Antibody substitutions at the surface of a DUF721 protein

The target is a DUF721 domain-containing protein from an unclassified Flavobacterium, possibly just one domain of it.

Target sequence: MKRFNDDYSISDVMKEFIKTSNLEKGLNEVQVKELWGSLMGPTIANYTTQIDFHRNILYVALNSAVLKQELLLGKQKIIDLFNKELGKELVKDLIFR

Starting antibody Fv, with the heavy and light chains each numbered sequentially: VH: EVHLQQSGPELVKPGASVKMSCKTSGYTFDRYELHWMKQSHGKSLEWIGGINPLFNLITYNQKFKVRATLTVGRSSSTAYMDLRSLTSEDSAVYYCVRPGDTVTGSLMVWGAGTTVTVSS VL: DIVLTQSPGSLTVSLGQRATISCRASESLGGNGYRYLHWYQQKPGQSPKLLIYRISNLAFGIPARFNGSGSGTDFALTINPVEADDVATYFCQQFHLDSITFGGGTKLEIK

A model of the two together, with the target as the first chain:
Amino acid sequence: MKRFNDDYSISDVMKEFIKTSNLEKGLNEVQVKELWGSLMGPTIANYTTQIDFHRNILYVALNSAVLKQELLLGKQKIIDLFNKELGKELVKDLIFR
Amino acid sequence: EVHLQQSGPELVKPGASVKMSCKTSGYTFDRYELHWMKQSHGKSLEWIGGINPLFNLITYNQKFKVRATLTVGRSSSTAYMDLRSLTSEDSAVYYCVRPGDTVTGSLMVWGAGTTVTVSS
Amino acid sequence: DIVLTQSPGSLTVSLGQRATISCRASESLGGNGYRYLHWYQQKPGQSPKLLIYRISNLAFGIPARFNGSGSGTDFALTINPVEADDVATYFCQQFHLDSITFGGGTKLEIK
Repeated sequence: MKRFNDDYSISDVMKEFIKTSNLEKGLNEVQVKELWGSLMGPTIANYTTQIDFHRNILYVALNSAVLKQELLLGKQKIIDLFNKELGKELVKDLIFR
Repeated sequence: EVHLQQSGPELVKPGASVKMSCKTSGYTFDRYELHWMKQSHGKSLEWIGGINPLFNLITYNQKFKVRATLTVGRSSSTAYMDLRSLTSEDSAVYYCVRPGDTVTGSLMVWGAGTTVTVSS
Repeated sequence: DIVLTQSPGSLTVSLGQRATISCRASESLGGNGYRYLHWYQQKPGQSPKLLIYRISNLAFGIPARFNGSGSGTDFALTINPVEADDVATYFCQQFHLDSITFGGGTKLEIK
């Protein structure tokens, strides 16, 4: 119904671009990093040391073993969140390194 | 409109506990972290802790970890902070805060604050 | 934790002049993609208000006379020209790992 600027971040334009782009080529590192930070929040983003998307698999490195274990328990929730935001079932798996 | 409605002022005695609330509206509760800040009169802000409601991931400033407890009521879109063993040093305004850009950690949406006064 | 050191603690300027507020971080910021410095304005009796995010970007509705700059460990907020509405305390803030820290604040006054 109503759009607020405080519901938008600098990544909101990127999310709309991703939704409307030809994703057959996948996501580049910038797009993946932005979407990860936007969906997971600043705490998880700050612990993230590397993130890549390759052949429909999201690869994430974290510098906290405890956080990695917690996120593994929610793996499918994360995949569903990404695909909902992308508007299609692009992410097939999520691997923590 | 994104809004953070904080509970009213508290006047308490030393040694008591206080539990304050932050009712959110205008956004999807579990898509953003919520953080709590303390500001003593005329001073800067201190971070107390934060919660990611989606994963129930809770982080604390070590200074407050022993005395503070953060919780959420997901069905009511409400965050809570319980602060225990209060002293006069805890007299302050306490803010709940939501980040705007979750990548950068900027703090865009602030509640009006809950004033806690600890007096004997 | 990253310590943010603001200077000066207070600043008095004339209307129409430039005010510059410094924030120095104990570690380098802004180089790793997620670690940024932000600025807030707080008037008496009010909550802080986001002014500048990601070092130099104006928050929604903030006039262009506010400018953020810097890199590494040294950052500045510049107000030019200073107007009467700018009387407030200004804070820098960072978010690194699961730690949020603020500078000590700079009180701006108009003479």

All structures and outcomes here are computed predictions, not assay results.

The first variant, light Phe95Trp in CDR-L3, comes out ahead in the prediction. Phenylalanine rests against the target's Pro42, while tryptophan keeps that contact and also reaches Thr43 and Asn46 on the same helix. The broader ring probably helps by covering more of the helix face. This variant becomes the parent, the best design so far and the base for the next substitution.

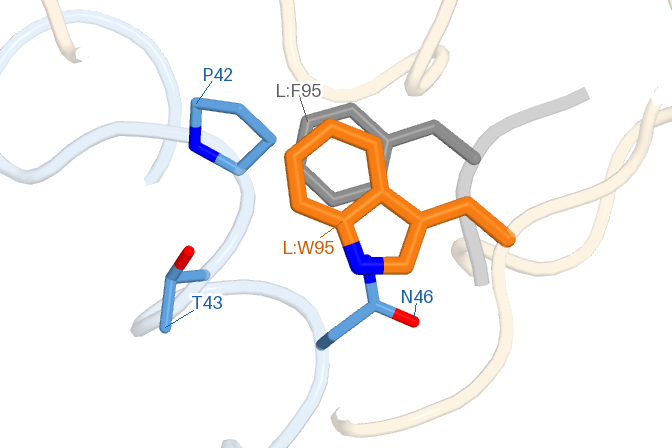
Light Phe95Trp beside target Pro42, Thr43 and Asn46, with the old side chain gray, the new one orange and target residues blue. The close-ups each come from a single predicted structure, whose polar contacts are dashed; only those that persist from model to model count as bonds in the text.

Heavy Val103Leu together with light Trp95Leu is predicted to diminish binding sharply. In the parent, heavy Val103 in CDR-H3 sits against the target's Gly37 and Ala45, small residues that allow a close approach. A longer leucine may crowd that spot, while leucine at light 95 gives up the broad ring. The variant has no reliable docked position, so either explanation remains a guess.

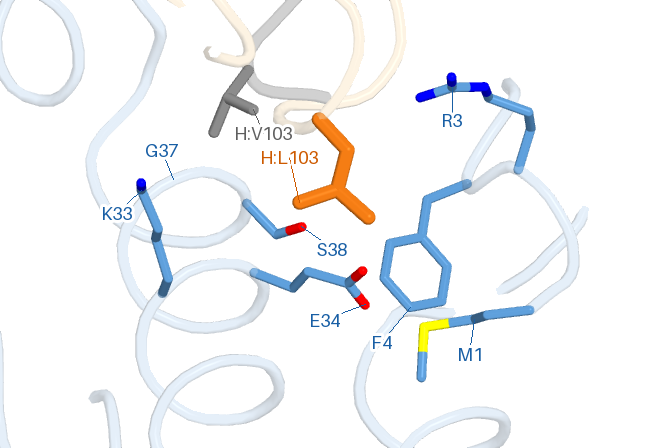
Heavy Val103Leu, with the variant laid onto the parent's pose, near target Lys33, Glu34, Gly37 and Ser38.

A variant combining heavy Tyr32Phe, heavy Phe55Tyr and light Leu97Trp falls far behind in the prediction, with no convincing placement on the target. In the parent, heavy Tyr32 only grazes the target's Phe4, but heavy Phe55 in CDR-H2 nestles among Met40, Ile44, Leu71 and Ile78. Light Leu97 lies against the target's Tyr47 and hydrogen bonds to Asn46 through its backbone. A hydroxyl in the hydrophobic patch could be costly, as could extra bulk at light 97, but the substitutions cannot be judged separately.

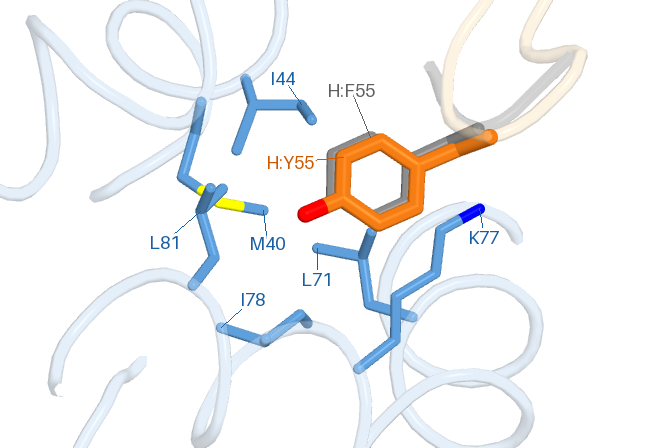
Heavy Phe55Tyr among target Met40, Ile44, Leu71, Lys77, Ile78 and Leu81.

Heavy Arg98Val, at the base of CDR-H3, is predicted to be tolerated, with essentially no change. The arginine forms a salt bridge with the target's Asp7 in the starting design but has no stable contact in the parent. Valine picks up the target's Phe4, and heavy Arg31 gains a hydrogen bond to the Ser38 backbone. Meanwhile, heavy Leu54 stops packing against Lys77 and light Leu97 loses its bond to Asn46. These changes may simply cancel, and the parent is kept.

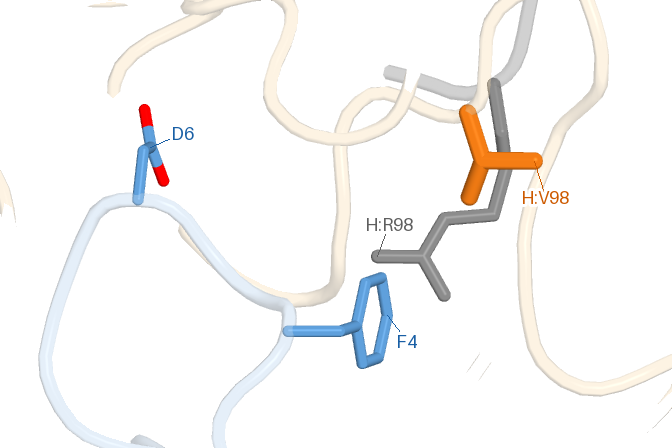
Heavy Arg98Val near target Phe4 and Asp6.

Making heavy Arg98Ala, heavy Asp101Glu and light Arg54Tyr at once is predicted to be damaging. Neither arginine holds the target consistently in the parent, and neither replacement does so. Heavy Asp101 brushes the target's Asn5 and Ser38, whereas the longer glutamate settles against Ser9. The antibody shifts and light Leu97 loses its backbone bond to Asn46. The previous variant lost that bond without penalty, so it is an incomplete explanation.

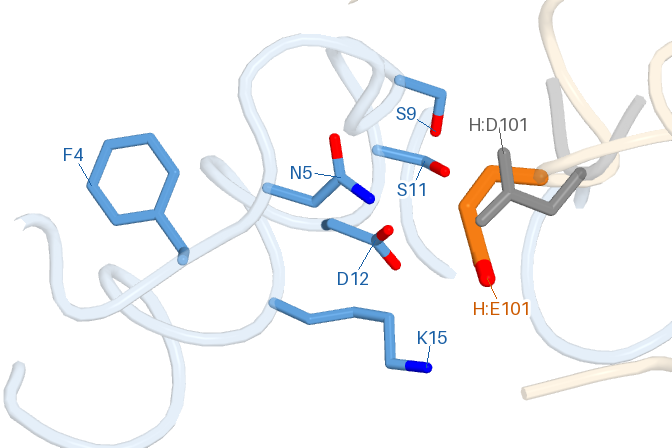
Heavy Asp101Glu near target Asn5, Ser9, Ser11, Asp12 and Lys15.

With heavy Glu33His, Asp101Tyr and Val103Leu, predicted binding drops steeply and no dependable complex forms. The parent's heavy Glu33, in CDR-H1, lies along the target's Gly41, Pro42 and Thr43 and hydrogen bonds to both the backbone and side chain of Thr43. A carboxylate suits the exposed backbone NH groups at the start of a helix, a role histidine would fill poorly. Still, the two CDR-H3 substitutions add bulk, and Val103Leu has now appeared in two heavily penalized variants without being tested alone.

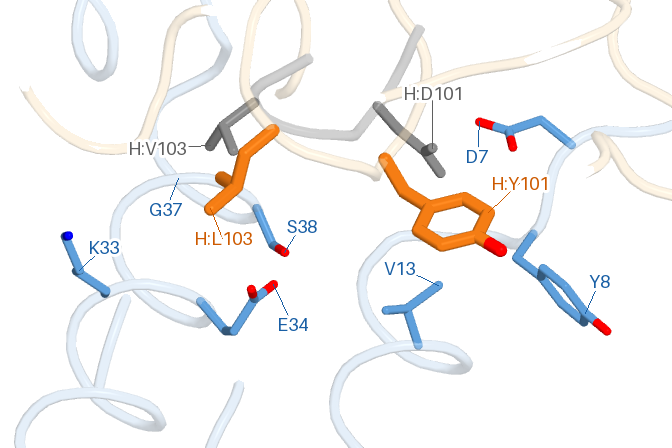
Heavy Asp101Tyr and Val103Leu near target Asp7, Tyr8, Val13, Glu34, Gly37 and Ser38.

Light Tyr53Asn, a framework substitution, leaves the prediction about level. Neither side chain has a lasting contact with the target, which probably explains the indifference. The antibody does move, bringing heavy Arg31 near the target's similarly charged Lys15, but with no evident net cost. The substitution is not carried forward.

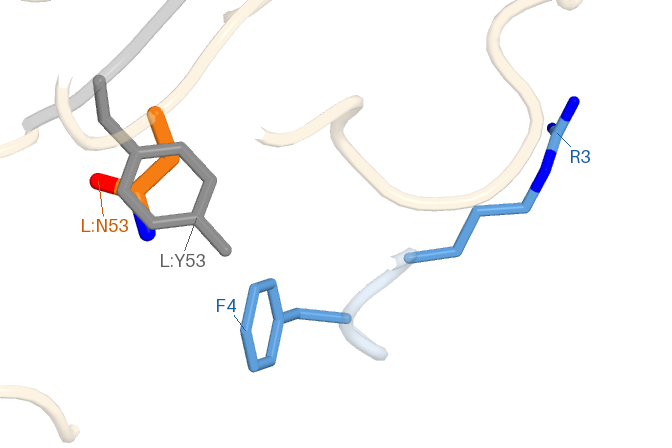
Light Tyr53Asn with target Arg3 and Phe4.

Heavy Tyr32Ile comes out behind in the prediction. A glancing contact with the target's Phe4 gives way to an equally faint one with Tyr8, and the docking shifts. These contacts do not explain the loss. One possibility is that the aromatic ring supports the shape of CDR-H1, right beside heavy Glu33.

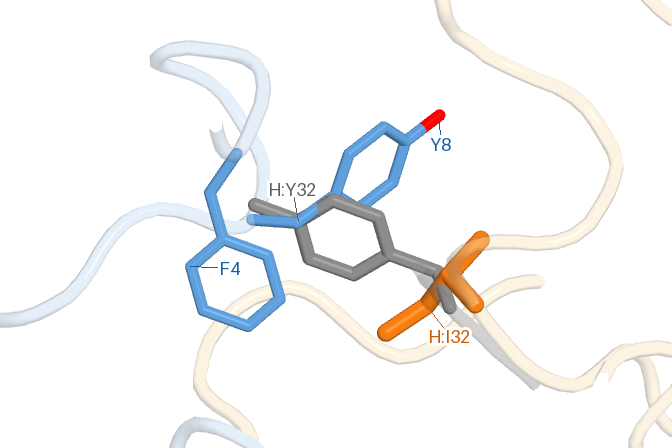
Heavy Tyr32Ile near target Phe4 and Tyr8.

The combination of heavy Leu54Glu, heavy Thr102Ile and light Gly33Leu is predicted to boost binding. Heavy Leu54 already lies against the target's Lys77 and hydrogen bonds to it through the backbone. Glutamate preserves both interactions and adds a salt bridge, a natural match for lysine. In CDR-L1, light Gly33 hardly meets the target's Lys33, whereas leucine packs against it and makes a backbone hydrogen bond. Heavy 102 has no regular partner before or after.

The antibody also resettles. Heavy Arg31 engages the target's Ser38 and Leu39, and heavy Leu57 reaches Thr43, while heavy Phe55 leaves Leu71, heavy Val103 leaves Gly37 and light Leu97 loses its bond to Asn46. The lysine contacts are plausible sources of the gain, but the credit belongs to the group, and all three substitutions enter the new parent.

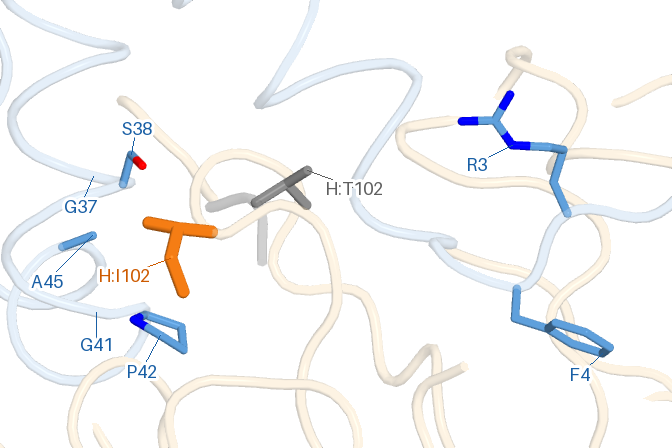
Heavy Thr102Ile near target Gly37, Ser38, Gly41, Pro42 and Ala45.

On its own, heavy Gly105Glu in CDR-H3 is predicted to be advantageous. Glycine makes no steady contact, while glutamate packs against the target's Phe4. As the complex adjusts, heavy Val103 meets Met14, and heavy Arg31 trades its Leu39 contacts for a hydrogen bond to the Ser38 side chain. The benefit may come from the added surface or from a repositioned loop, since no salt bridge appears at this stage. This variant takes over as the parent.

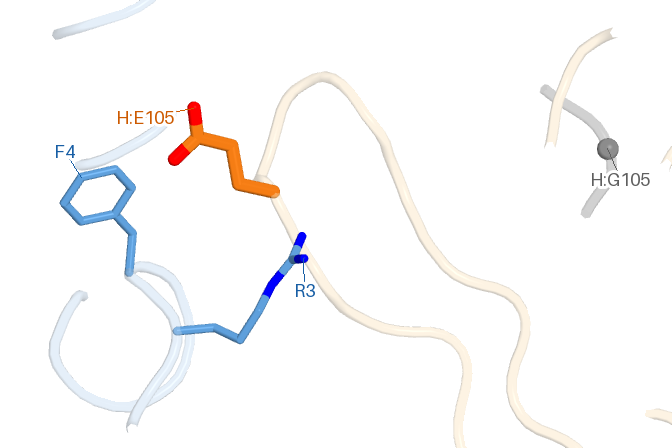
Heavy Gly105Glu near target Arg3 and Phe4, with the old binder laid onto the new pose.

Heavy Phe55Asp is predicted to be severely damaging, and the antibody no longer finds a trustworthy position. The parent's phenylalanine contacts the target's Met40, Ile44, Lys77 and Ile78. Aspartate removes the ring and brings a charge to a largely hydrophobic site, for which the nearby lysine apparently cannot compensate. This single substitution is strong evidence that the site favors a nonpolar side chain, and it fits the earlier result with tyrosine.

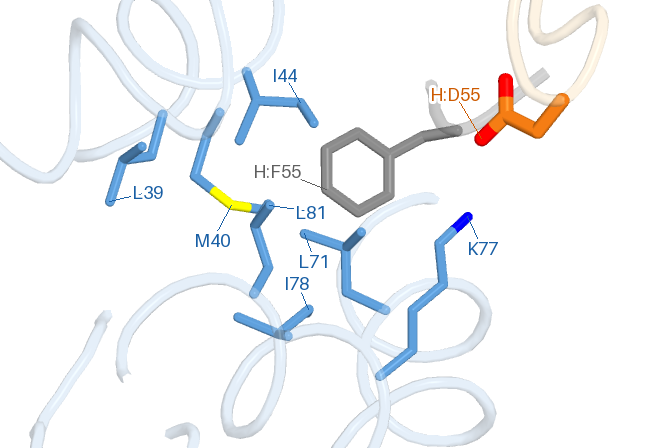
Heavy Phe55Asp, with the variant laid onto the parent's pose, among target Met40, Ile44, Leu71, Lys77 and Ile78.

Pairing light Tyr34Trp with light Trp95Phe puts the design far behind in the prediction. Light Tyr34 in CDR-L1 spreads across the target's Lys33, Trp36, Gly37, Ala45 and Thr48 and hydrogen bonds to the Lys33 backbone. Tryptophan covers the same residues but loses the bond. Phenylalanine at light 95 keeps Pro42 and Asn46 but lets go of Thr43, and heavy Arg31 loses its hold on Ser38. Heavy Phe55 regains Leu71 and light Leu97 regains Asn46, evidently too little in return. The first variant suggests that the reversal at light 95 contributes, leaving the share of light 34 uncertain.

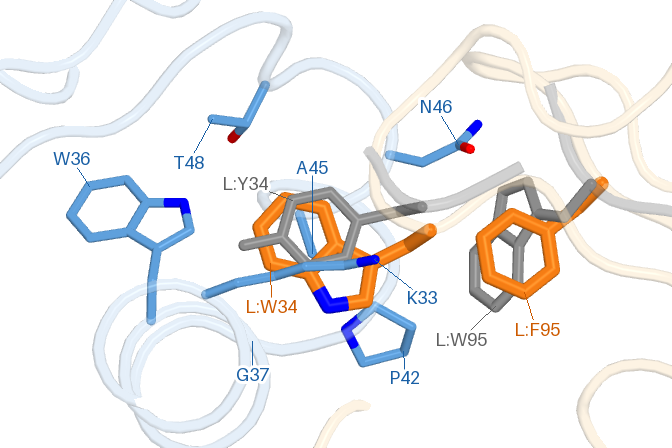
Light Tyr34Trp and Trp95Phe with target Lys33, Trp36, Gly37, Pro42, Ala45, Asn46 and Thr48.

Light Ile100Met makes no appreciable difference to predicted binding. This CDR-L3 position has no persistent target contact with either hydrophobic side chain. Heavy Phe55 slips off the target's Lys77 at no apparent cost, and the parent stays as it is.

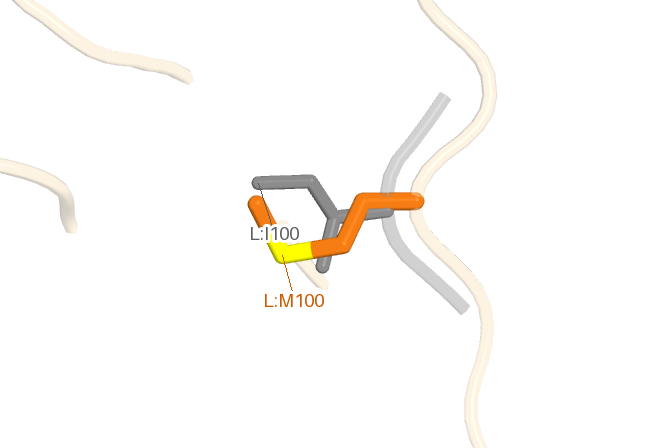
Light Ile100Met, with no target residue close enough to be drawn.

Together, the CDR-H2 substitutions heavy Glu54Tyr, Leu57Ser and Thr59Ser are predicted to diminish binding greatly. Tyrosine at heavy 54 stays against the target's Lys77, adds a hydrogen bond to its backbone and reaches Leu81, but forfeits the salt bridge. Heavy Leu57 covers the target's Thr43, Ile44 and Leu67, and serine loses that packing entirely. Heavy 59 only skims Thr43 either way. Light Arg54 also moves away from the target's positive Lys33, which should be a relief. The lost charge pair and uncovered hydrophobic surface are the likely costs, in unknown proportions.

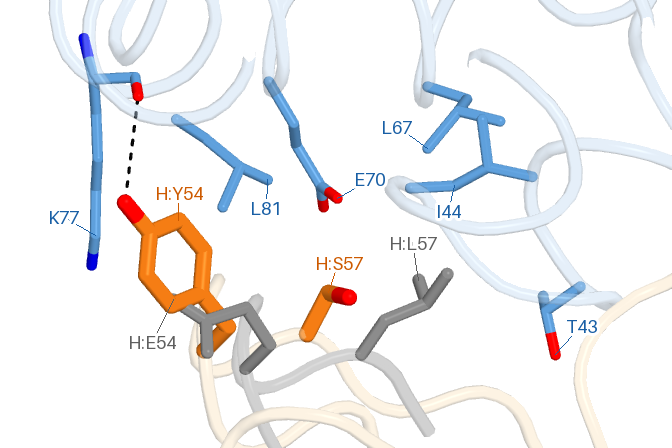
Heavy Glu54Tyr and Leu57Ser near target Thr43, Ile44, Leu67, Glu70, Lys77 and Leu81.

Heavy Leu107Glu with light Leu33Pro comes out ahead in the prediction. Heavy 107 makes no consistent target contact in either form. Light Leu33, in this parent, lies along the target's Thr48, Thr49 and Gln50. Proline keeps Thr49 and the backbone bond to Lys33, and packs against that lysine too. In the shifted complex, light Asn32 hydrogen bonds to the Thr48 backbone, light Leu97 pairs backbone to backbone with Asn46, and heavy Glu54 reaches Leu81, while heavy Glu105 leaves Phe4. Proline may hold CDR-L1 in a useful shape, though an indirect effect of heavy Glu107 is also possible. Both substitutions pass into the parent.

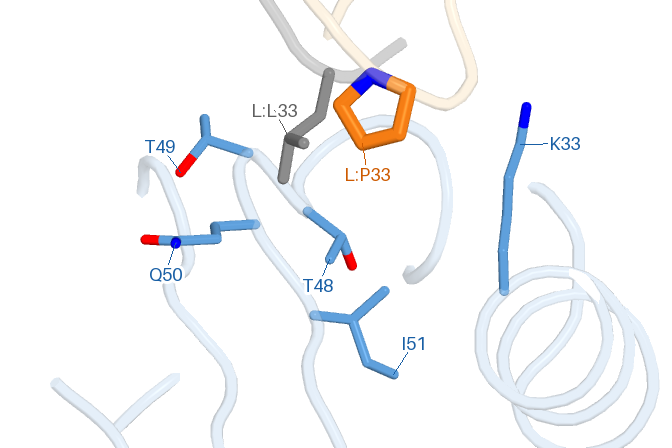
Light Leu33Pro beside target Lys33, Thr48, Thr49, Gln50 and Ile51.

Predicted binding declines with heavy Pro99Leu in CDR-H3. Both residues touch the target's Pro42, and heavy Ile102 now joins them there. However, the antibody moves, heavy Arg31 loses its hydrogen bonds to Ser38, and heavy Glu33 comes away from Gly41. Proline's compact, rigid ring probably helps keep these neighbors aligned, so its value may extend beyond its own contact.

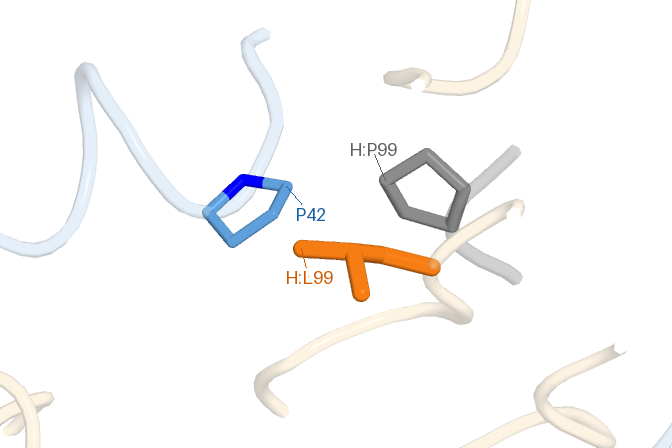
Heavy Pro99Leu against target Pro42.

A variant carrying light Pro33Lys, Tyr53Trp and Leu97Gly is predicted to be highly damaging. Lysine at light 33 loses the proline's contacts with the target's Lys33 and Thr49, perhaps through charge repulsion or a looser loop. Nearby, light Asn32 loses its bond to Thr48, light Tyr34 leaves Trp36 and light Tyr36 loses a bond to Lys33. Glycine at light 97 retains the backbone bond to Asn46 but has no side chain to cover the target's Tyr47 and Asn63. Light 53 remains out of contact, so the other two substitutions are the likelier causes.

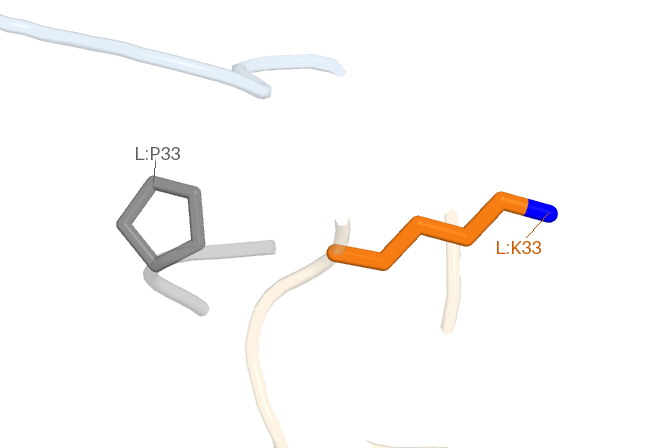
Light Pro33Lys, with the old binder laid onto the new pose and no target residue close enough to be drawn.

Heavy Thr28Asp in CDR-H1 is predicted to be tolerated, bringing no clear gain or loss. Neither residue engages the target steadily, so the new charge has no partner there. Light Asn32 loses its hydrogen bond to the target's Thr48 backbone, which suggests that this bond alone is not decisive. The parent is retained.

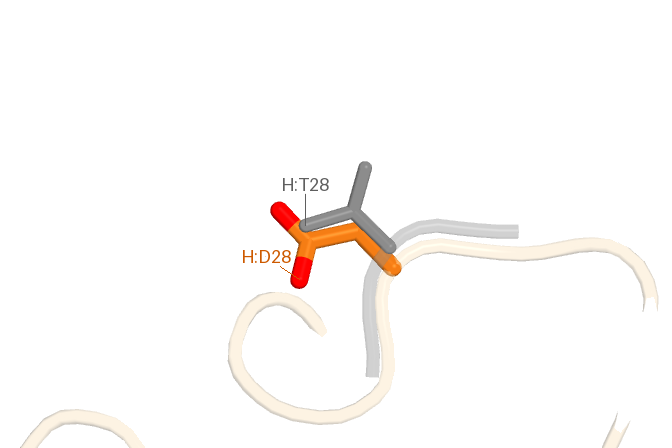
Heavy Thr28Asp, with no target residue close enough to be drawn.

The best design overall is that parent, which comes out far ahead of the start in the prediction and has a confidently modelled interface. It carries heavy Leu54Glu, Thr102Ile, Gly105Glu and Leu107Glu, along with light Gly33Pro (by way of leucine) and Phe95Trp.

Final sequence: VH: EVHLQQSGPELVKPGASVKMSCKTSGYTFDRYELHWMKQSHGKSLEWIGGINPEFNLITYNQKFKVRATLTVGRSSSTAYMDLRSLTSEDSAVYYCVRPGDIVTESEMVWGAGTTVTVSS VL: DIVLTQSPGSLTVSLGQRATISCRASESLGGNPYRYLHWYQQKPGQSPKLLIYRISNLAFGIPARFNGSGSGTDFALTINPVEADDVATYFCQQWHLDSITFGGGTKLEIK

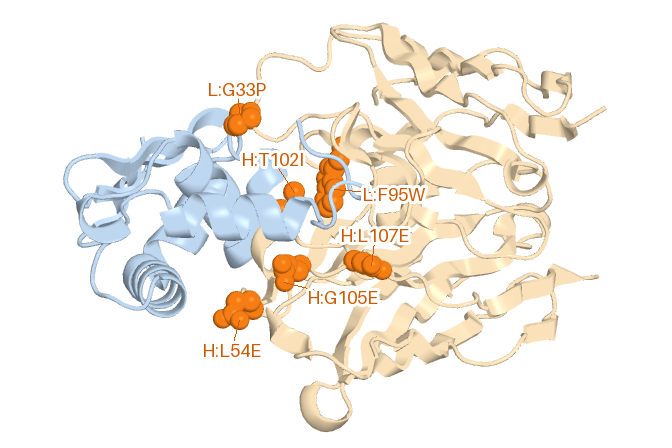
The whole final complex, with the target pale blue, the binder pale orange and side chains that differ from the start as orange spheres.

The predictions favor a binder that grips the target's helix beginning at Pro42 from several sides. They prefer a broad tryptophan at light 95 and a compact proline at heavy 99, and they retain heavy Glu33 to hydrogen bond with Thr43. The adjoining hydrophobic patch of Met40, Ile44, Leu71 and Ile78 calls for a nonpolar ring at heavy 55, probably helped by leucine at heavy 57.

Around that core, the favored design matches the target's lysines with acids: heavy Glu54 pairs with Lys77, and heavy Glu105 ends up paired with Lys15. Light Pro33 and Tyr34 fit against the target's Lys33 and its surroundings, light Leu97 covers Tyr47, and heavy Arg31 hydrogen bonds to Ser38. Support for these side chains comes mostly from grouped substitutions or modelled contacts.

The clearest things to avoid, according to the predictions, are aspartate at heavy 55, leucine at heavy 99 and isoleucine at heavy 32. Grouped results also argue against smaller side chains at heavy 57 or light 95 and 97, a larger one at heavy 103, and a positive charge at light 33. The single substitutions tried at heavy 28 and 98 and light 53 and 100 offer little either way.